# Tuning a minibinder against a LysR family regulator

The surface covered by this binder combined an exposed β-strand edge, neighboring helices and the loops between them, with many hydrophobic side chains and a scattering of charged ones. It belonged to a DNA-binding transcriptional regulator of the LysR family from Actinomycetes.

Target sequence, possibly a single domain: MELRQLRHFAAVCEEQHFTRAAELLGITQSGLSASVRALERDLGTQLLLRTTRRVIPTPTGRLLLTEAQRILAAADGLREMVADHHGVRGTLSLGTEQCMGVVGAAPLLHSYRSRHPEVAISLQQAGTGQLLDQLRAGRLDAALVAGTLLAEEGGTFGT

Starting 66-residue minibinder: GEVTGMVKLIIPGDAQPGKMRKALELFPLLAKQFADSAKPDESVPPRFRFNPKTDTNSFELLLVRN

The two are predicted to dock like this:
């Protein structure tokens, strides 16, 4: 099992099309199809249902997709850890609550991009529970949560 | 000073050092926004908390009325 095969499988799931995924990856459709079949053979199960009109993940394929995304994010994190000796490149996926109080998300992103132009920062807004789920899944790097002490009890997180 | 709010920066407990460093660069920028409307309570440093149930670190900044 190779990281490239996981990357190929994830791309096919995202595009729901072998030809379109192959174009985005810069490889042939036949090469992409062979890569995914090799992954299925290695794992001993079908990961995709292939019809004449669509490509969709099997139930096992959907479970694998979630874990493959975590593995790929971890692998990209290793590359960034090596690059972090110099401290200025890579990505930051930030989540925020919809109501940030006195903190403006747009001015914050503008200031961050000005100070760290080689970091690709992205932002999504969600409820606190969704933000925590996405942090655990590796889809967010950090979350900002804001409020007043009167509106929300200072939650005690254990030590 | 009267505390009027709080900001939390939440990071996974297993975060890569580079991701943690990039996220922590948000604090000077947050402090600048607060100087325009409210300020951090400089008598209380940002609080660090670890949540073992969610495996997350939280860095908390208290806001006070200007």

The binder laid its first strand along the target's Ala143 to Gly147 and its helix across the target's Val103, Leu108 and Tyr112. All structures and outcomes here came from computation, and none was measured experimentally. Each variant was made from the running best, initially the starting design, and compared with it. Mutations always refer to binder residues.

## 1. Gly5 to Asn, Met6 to Ile, Phe50 to Met

Met6 made a backbone hydrogen bond with target Gly147 and rested on target Leu149, while Gly5 and Phe50 only grazed the target. The variant underperformed in silico and was dropped.

Ile6 kept both contacts and added target Thr148, Asn5 stayed peripheral, and Met50 had no steady partner. The binder shifted, and its Leu26 left target Leu94. Poorer seating of the helix may explain the result, but no single mutation could be blamed.

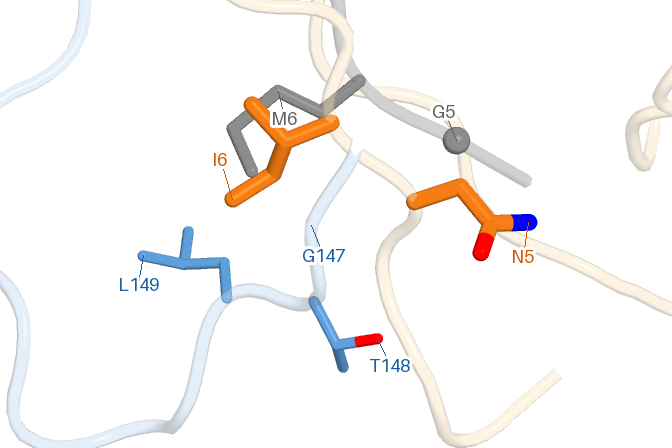
Met6 to Ile and Gly5 to Asn near target Gly147, Thr148 and Leu149, with old side chains gray, new ones orange and target residues blue. Only one of the repeated predictions is pictured each time, with dashes for its possible hydrogen bonds; a bond that most other predictions lack is treated as absent in the text.

## 2. Leu9 to Asp

Leu9, in the first strand, packed against target Leu144. With this mutation alone, the design underperformed by a wide margin in silico.

No reliable binding arrangement was predicted. Aspartate probably removed a hydrophobic contact while placing a charge where it would be costly to strip of water.

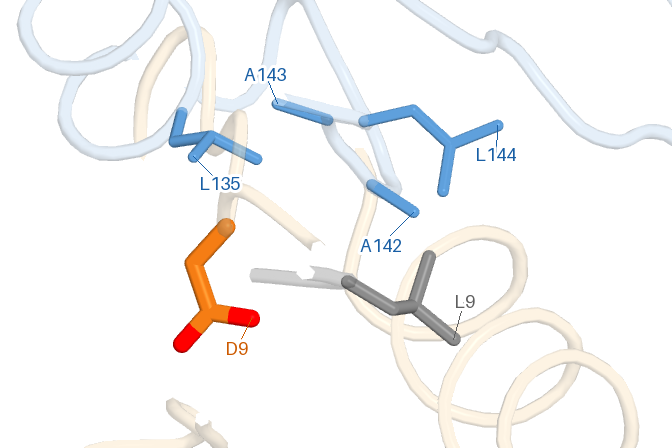
Leu9 to Asp, overlaid on the earlier pose, near target Ala143 and Leu144.

## 3. Leu9 to Lys, Ile11 to Val

Leu9 lay against target Leu144, and Ile11 brushed target Asp141 and Ala142. In silico, the pair badly underperformed the running best.

The complex could not be modelled with confidence. Val11 may have contributed, but the similar results with opposite charges at position 9 suggested a need for a hydrophobic side chain there.

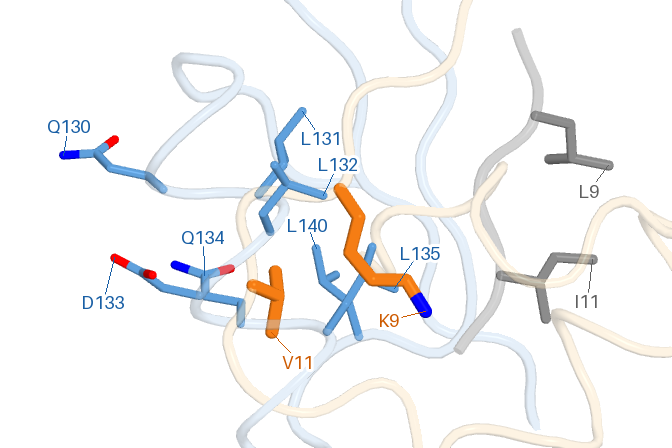
Leu9 to Lys and Ile11 to Val, overlaid on the earlier pose, with target Leu132, Leu135 and Leu140.

## 4. Ile10 to Arg, Lys19 to Glu, Leu26 to Gln

Ile10 packed on target Leu132, Leu135 and Val145 and paired its backbone with target Ala143. In the helix, Lys19 formed salt bridges with target Glu80 and Asp141 and hydrogen bonds with target Thr91, while Leu26 sat on target Leu94, Leu108 and Tyr112. This variant heavily underperformed in silico.

It had no dependable pose. Polar groups in hydrophobic patches and a glutamate facing acidic residues were all plausible causes.

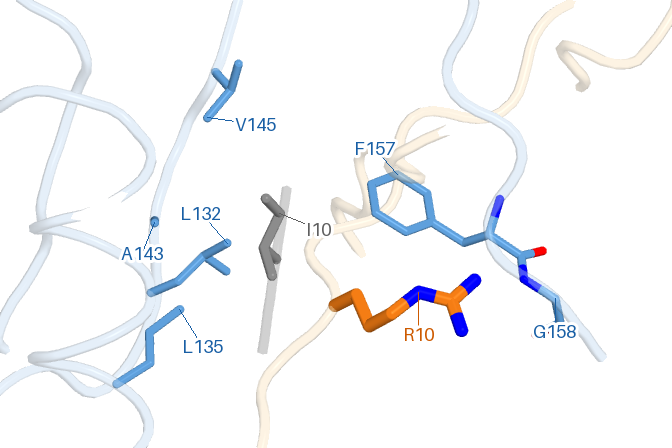
Ile10 to Arg, overlaid on the earlier pose, near target Leu132, Leu135 and Val145.

## 5. Ile10 to Tyr, Gln33 to Val

Ile10 occupied the target patch of Leu132, Leu135 and Val145, and Gln33, in the helix, hydrogen-bonded to the backbone of target Gly104. The variant outperformed the starting design in silico and became the running best.

Tyr10 preserved the isoleucine's contacts, while Val33 traded the hydrogen bond for packing on target Met100 and Leu108. The pose moved, with binder Glu25 gaining a hydrogen bond to target His116 and binder Lys19 losing its bonds to target Thr91. Extra hydrophobic burial may have helped, though neither mutation was tested alone.

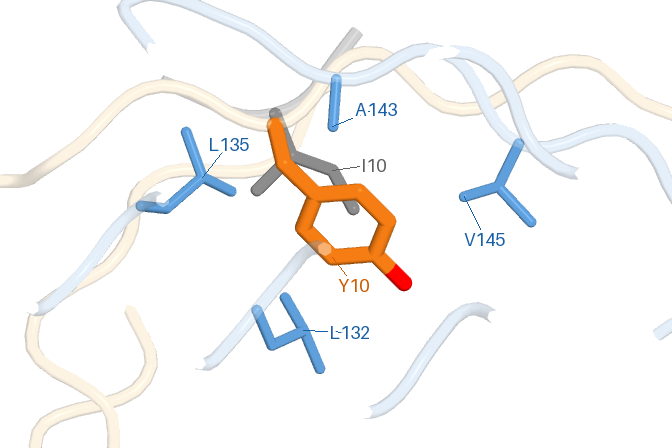
Ile10 to Tyr among target Leu132, Leu135, Ala143 and Val145.

## 6. Glu2 to Pro, Tyr10 to Ile, Asn51 to Asp

Tyr10 covered target Leu132, Leu135 and Val145, whereas Glu2 and Asn51 had no steady partners in the running best. Together the mutations outperformed it in silico, and all were carried forward.

The restored Ile10 touched the same residues, Pro2 and Asp51 remained unengaged, and binder Leu26 picked up target Leu108. These contacts did little to explain the gain, but the tyrosine was evidently dispensable.

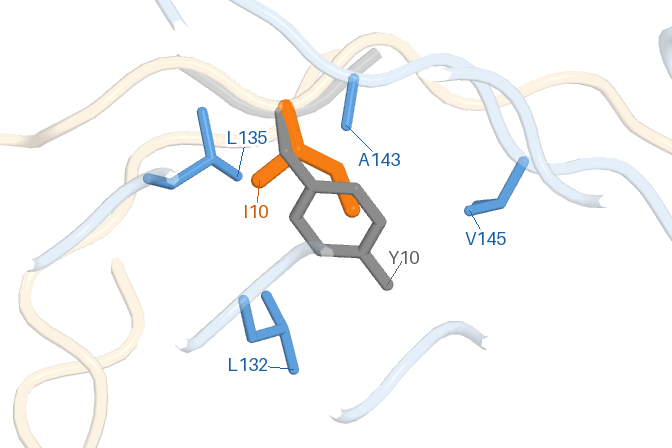
Tyr10 to Ile beside target Leu132, Leu135, Ala143 and Val145.

## 7. Pro45 to Lys

Pro45, in the second strand, made no lasting contact with the target. Its replacement outperformed the running best in silico and was kept.

Lys45 made no lasting contact either, but the binder settled differently. Its Lys19 regained a hydrogen bond to target Thr91, Leu26 moved from target Leu92 to Leu94, and Leu30 packed on target Val103, while Lys32 left target Pro107 and Leu108. The benefit was probably indirect: proline lacks a backbone NH and often distorts strands, so removing it may have adjusted the binder's fold.

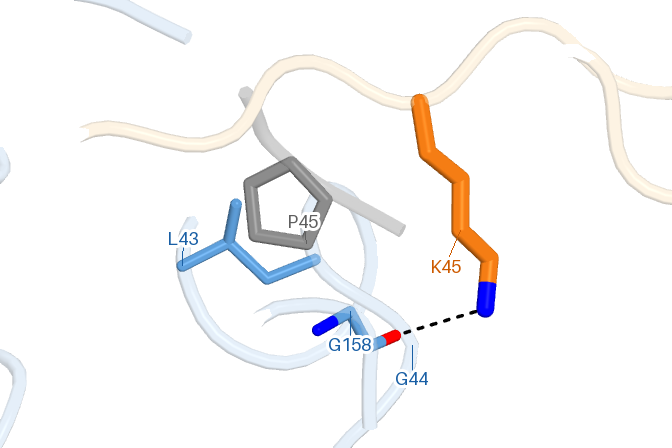
Pro45 to Lys, with the old binder overlaid on the new pose, and target Leu43, Gly44 and Gly158.

## 8. Leu24 to Thr, Leu26 to Pro, Phe48 to Arg

Leu26 nestled against target Leu94, Leu108 and Tyr112. Leu24 had no steady contact, and Phe48 skimmed target Phe157. The result was a variant that severely underperformed in silico.

Pro26 no longer reached target Leu94, Thr24 and Arg48 had no stable partners, and the pose shifted. Proline was the likeliest culprit, since it both shortens the side chain and interrupts helical hydrogen bonding.

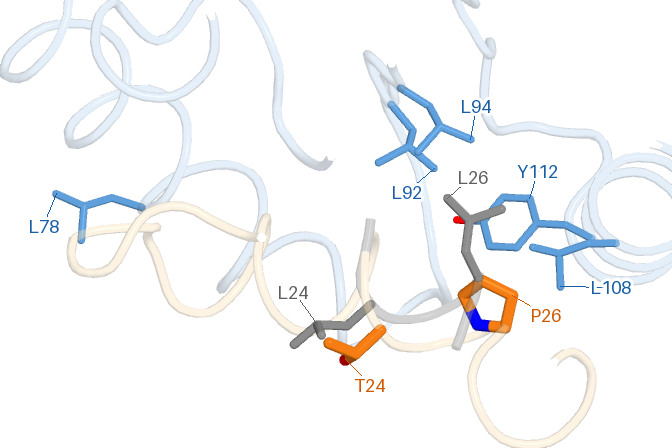
Leu26 to Pro and Leu24 to Thr, with target Leu94, Leu108 and Tyr112.

## 9. Val33 to Gln, Leu62 to Phe

Val33 by now packed on target Val102 and Val103, and Leu62, in the third strand, had no regular partner. In silico the variant roughly matched the running best, which stayed in place.

Gln33 touched target Val103 and recovered the hydrogen bond to target Gly104, while Phe62 reached target Phe157. Either position 33 accepted both kinds of side chain, or the new aromatic contact offset a loss.

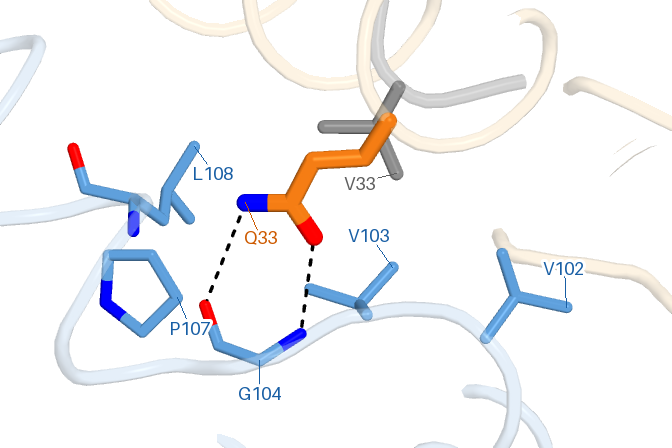
Val33 to Gln near target Val102, Val103 and Gly104.

## 10. Arg21 to Lys, Glu25 to Tyr, Phe59 to Val

Arg21 leaned on target Val88, and Glu25 packed against target Tyr112 and His116, hydrogen-bonding to the latter. Phe59 was not steadily engaged. Performance in silico was essentially unchanged, and the mutations were not kept.

Tyr25 retained the packing without the hydrogen bond, and neither Lys21 nor Val59 held a contact. The lost interactions therefore seemed nonessential, although binder Leu62 newly touched target Phe157 and may have compensated.

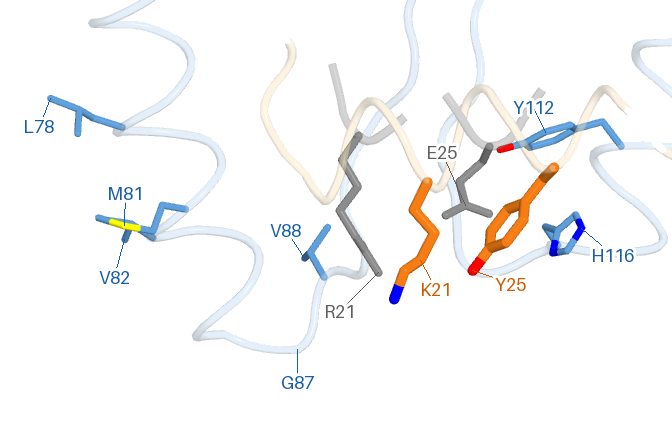
Glu25 to Tyr and Arg21 to Lys near target Val88, Tyr112 and His116.

## 11. Lys8 to Tyr, Glu25 to Asn, Phe48 to Pro

Lys8 packed on target Val145 and paired with its backbone, Glu25 engaged target Tyr112 and His116, and Phe48 lightly touched target Phe157. The combination underperformed in silico.

Tyr8 kept the lysine's contacts, Asn25 packed without hydrogen-bonding to target His116, and Pro48 had no steady partner. As the pose shifted, binder Leu29 left target Leu108. Since the previous variant had lost the same hydrogen bond without evident cost, strand distortion by proline was a plausible, unproven explanation.

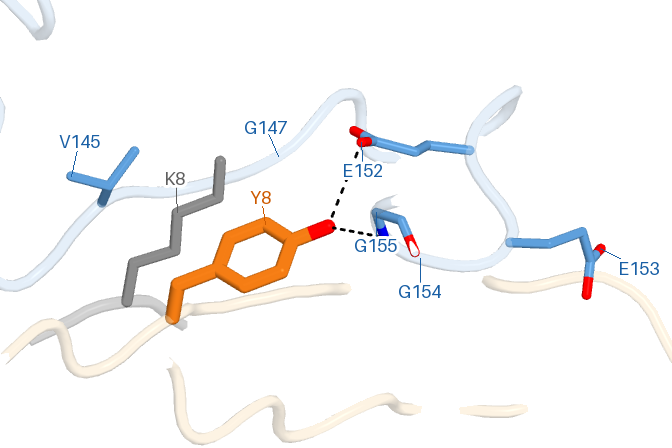
Lys8 to Tyr near target Val145, Gly147 and Glu153.

## 12. Met6 to Leu, Leu24 to Glu, Leu26 to Lys

Met6 hydrogen-bonded through its backbone to target Gly147, Leu24 lacked a steady partner, and Leu26 rested on target Leu94, Leu108 and Tyr112. In silico, this design underperformed drastically.

No convincing pose emerged. Burying a lysine in that hydrophobic patch was the probable cause, consistent with the other variants that replaced Leu26, although each carried further mutations.

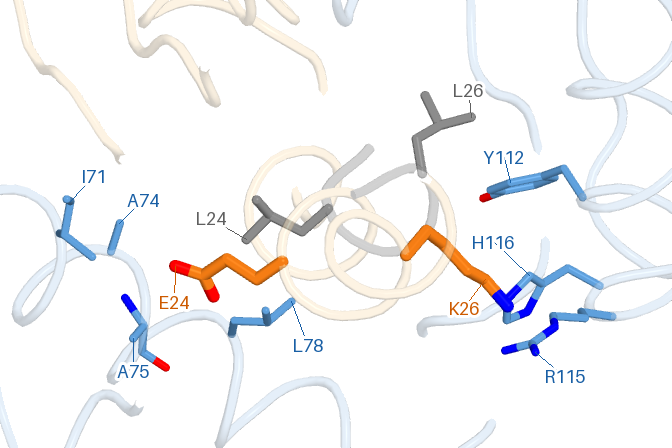
Leu26 to Lys and Leu24 to Glu, overlaid on the earlier pose, with target Leu78, Tyr112 and His116.

## 13. Lys19 to Asn, Leu24 to Tyr, Phe34 to Asn

Lys19 formed a salt bridge with target Asp141 and hydrogen bonds with target Thr91. Phe34 covered target Val102 and Val103, and Leu24 had no steady contact. The running best was retained, as the variant greatly underperformed it in silico.

Asn19 touched target Asp141 but lost the polar interactions, Asn34 only grazed target Val103, and Tyr24 found no partner. The helix shifted, probably because it had lost anchors at both ends.

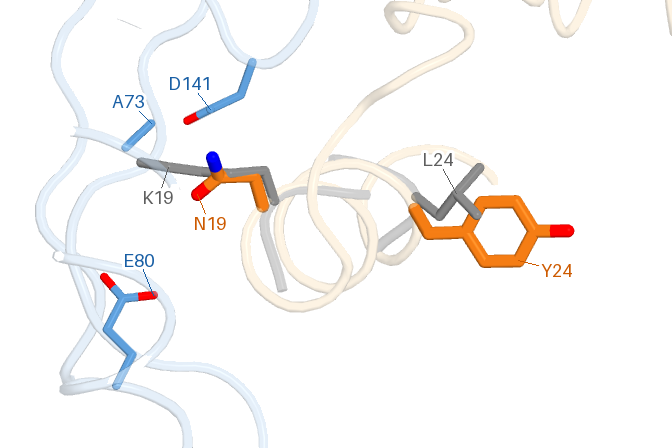
Lys19 to Asn and Leu24 to Tyr, with the old binder overlaid on the new pose, near target Glu80 and Asp141.

## 14. Lys8 to Arg, Ile10 to Val

Lys8 lay on target Val145 and Ile10 on target Leu132, Leu135 and Val145, and both took part in strand pairing. The variant neither outperformed nor underperformed appreciably in silico, and was set aside.

Arg8 reproduced the lysine's contacts. Val10 kept its backbone bond but packed only on target Leu135, and binder Met6 lost its bond to target Gly147. A smaller hydrophobic residue apparently sufficed while the central pairing held.

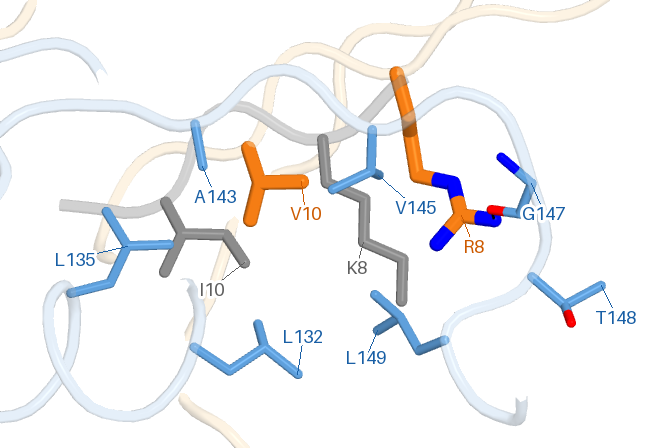
Ile10 to Val and Lys8 to Arg near target Leu132, Leu135, Ala143 and Val145.

## 15. Val3 to Ala, Ser37 to Ala, Arg49 to Lys

Of these residues, only Ser37 had a steady contact, with target Val102. The variant came out about level in silico, leaving the running best unchanged.

Ala37 kept that contact, Ala3 brushed target Leu149, and Lys49 skirted target Glu152 and Glu153. Despite a shift in pose, such mild changes at the rim seemed to matter little.

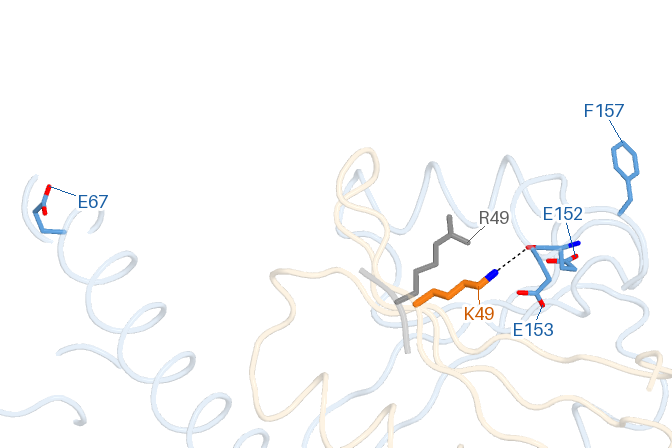
Arg49 to Lys near target Glu152, Glu153 and Phe157.

## 16. Leu30 to Glu, Glu60 to Arg

Leu30 packed among target Val103, Leu108 and Leu144, while Glu60, in the third strand, had no steady partner. These mutations underperformed sharply in silico.

Glu30 held none of the leucine's contacts, and in the shifted pose binder Leu29 left target Leu108 and Ser111. Arg60 gained a salt bridge to target Glu153, but this apparently could not make up for the lost hydrophobic packing.

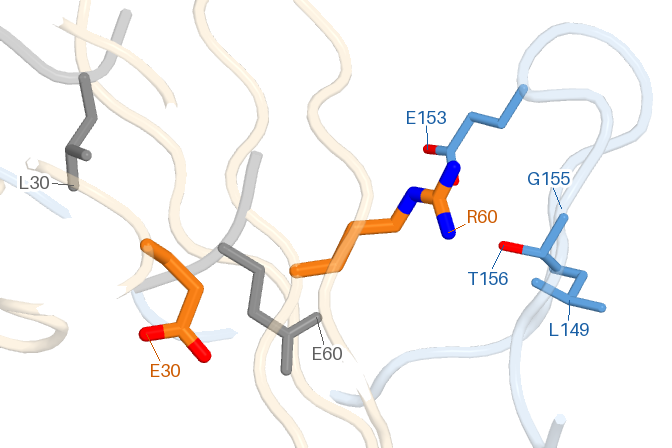
Leu30 to Glu and Glu60 to Arg, with the old binder overlaid on the new pose, and target Leu149 and Glu153.

## 17. Lys22 to Arg, Leu24 to Glu

Lys22 packed on target Arg89, Gly90, Thr91 and Val119, with hydrogen bonds to target Arg89 and Tyr112. Leu24 had no lasting contact. In silico, the variant underperformed the running best.

Arg22 left target Arg89, gaining a salt bridge to target Asp84 and a hydrogen bond to the backbone of target Thr91, while binder Lys19 lost its bonds to that threonine. The bulkier arginine may have displaced its neighbor, though Glu24, which had no steady partner, could have acted indirectly.

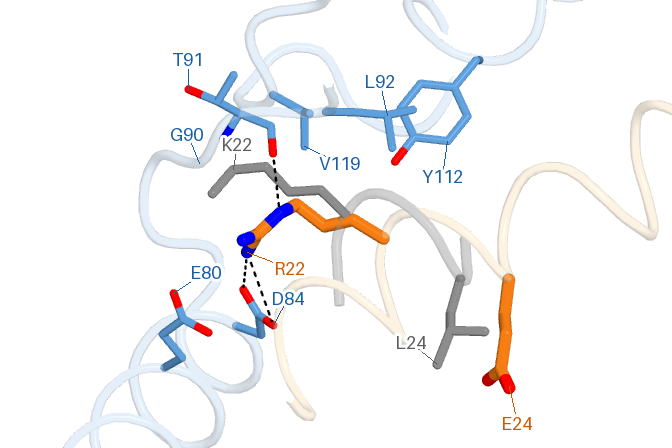
Lys22 to Arg and Leu24 to Glu, with target Asp84, Gly90, Thr91 and Tyr112.

## What the target wants from a binder

The overall best was variant 7, which carried Glu2 to Pro, Gln33 to Val, Pro45 to Lys and Asn51 to Asp. It far outperformed the starting design in silico and had a confidently predicted interface.

Final sequence: GPVTGMVKLIIPGDAQPGKMRKALELFPLLAKVFADSAKPDESVKPRFRFDPKTDTNSFELLLVRN

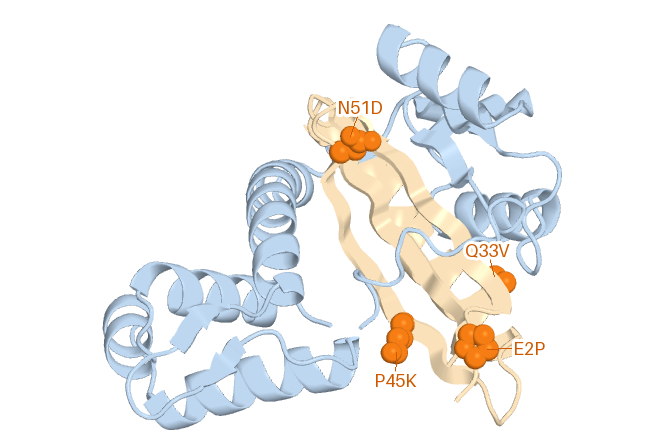
The final complex, with the target pale blue, the binder pale orange and side chains that differ from the start as orange spheres.

The predictions favored a binder strand paired with target Ala143 and Val145, carrying leucine at position 9 against target Leu144 and a hydrophobic residue at position 10 against target Leu135. On the helix, they favored Leu26, Leu30 and Phe34 over the hydrophobic surface formed by target Leu94, Val102, Val103, Leu108 and Tyr112. At the polar edge, they favored lysine at position 19, facing target Thr91 and Asp141, and at position 22, beside target Arg89 and Gly90. Apart from Leu9, these preferences were inferred from combined mutations.

Binder positions 21, 25, 33 and 37 appeared more forgiving, and position 45 showed that a residue without target contacts could still matter. The predictions argued against charged or polar groups at the hydrophobic anchors, against proline within the helix or second strand, and against giving up central packing for a peripheral salt bridge.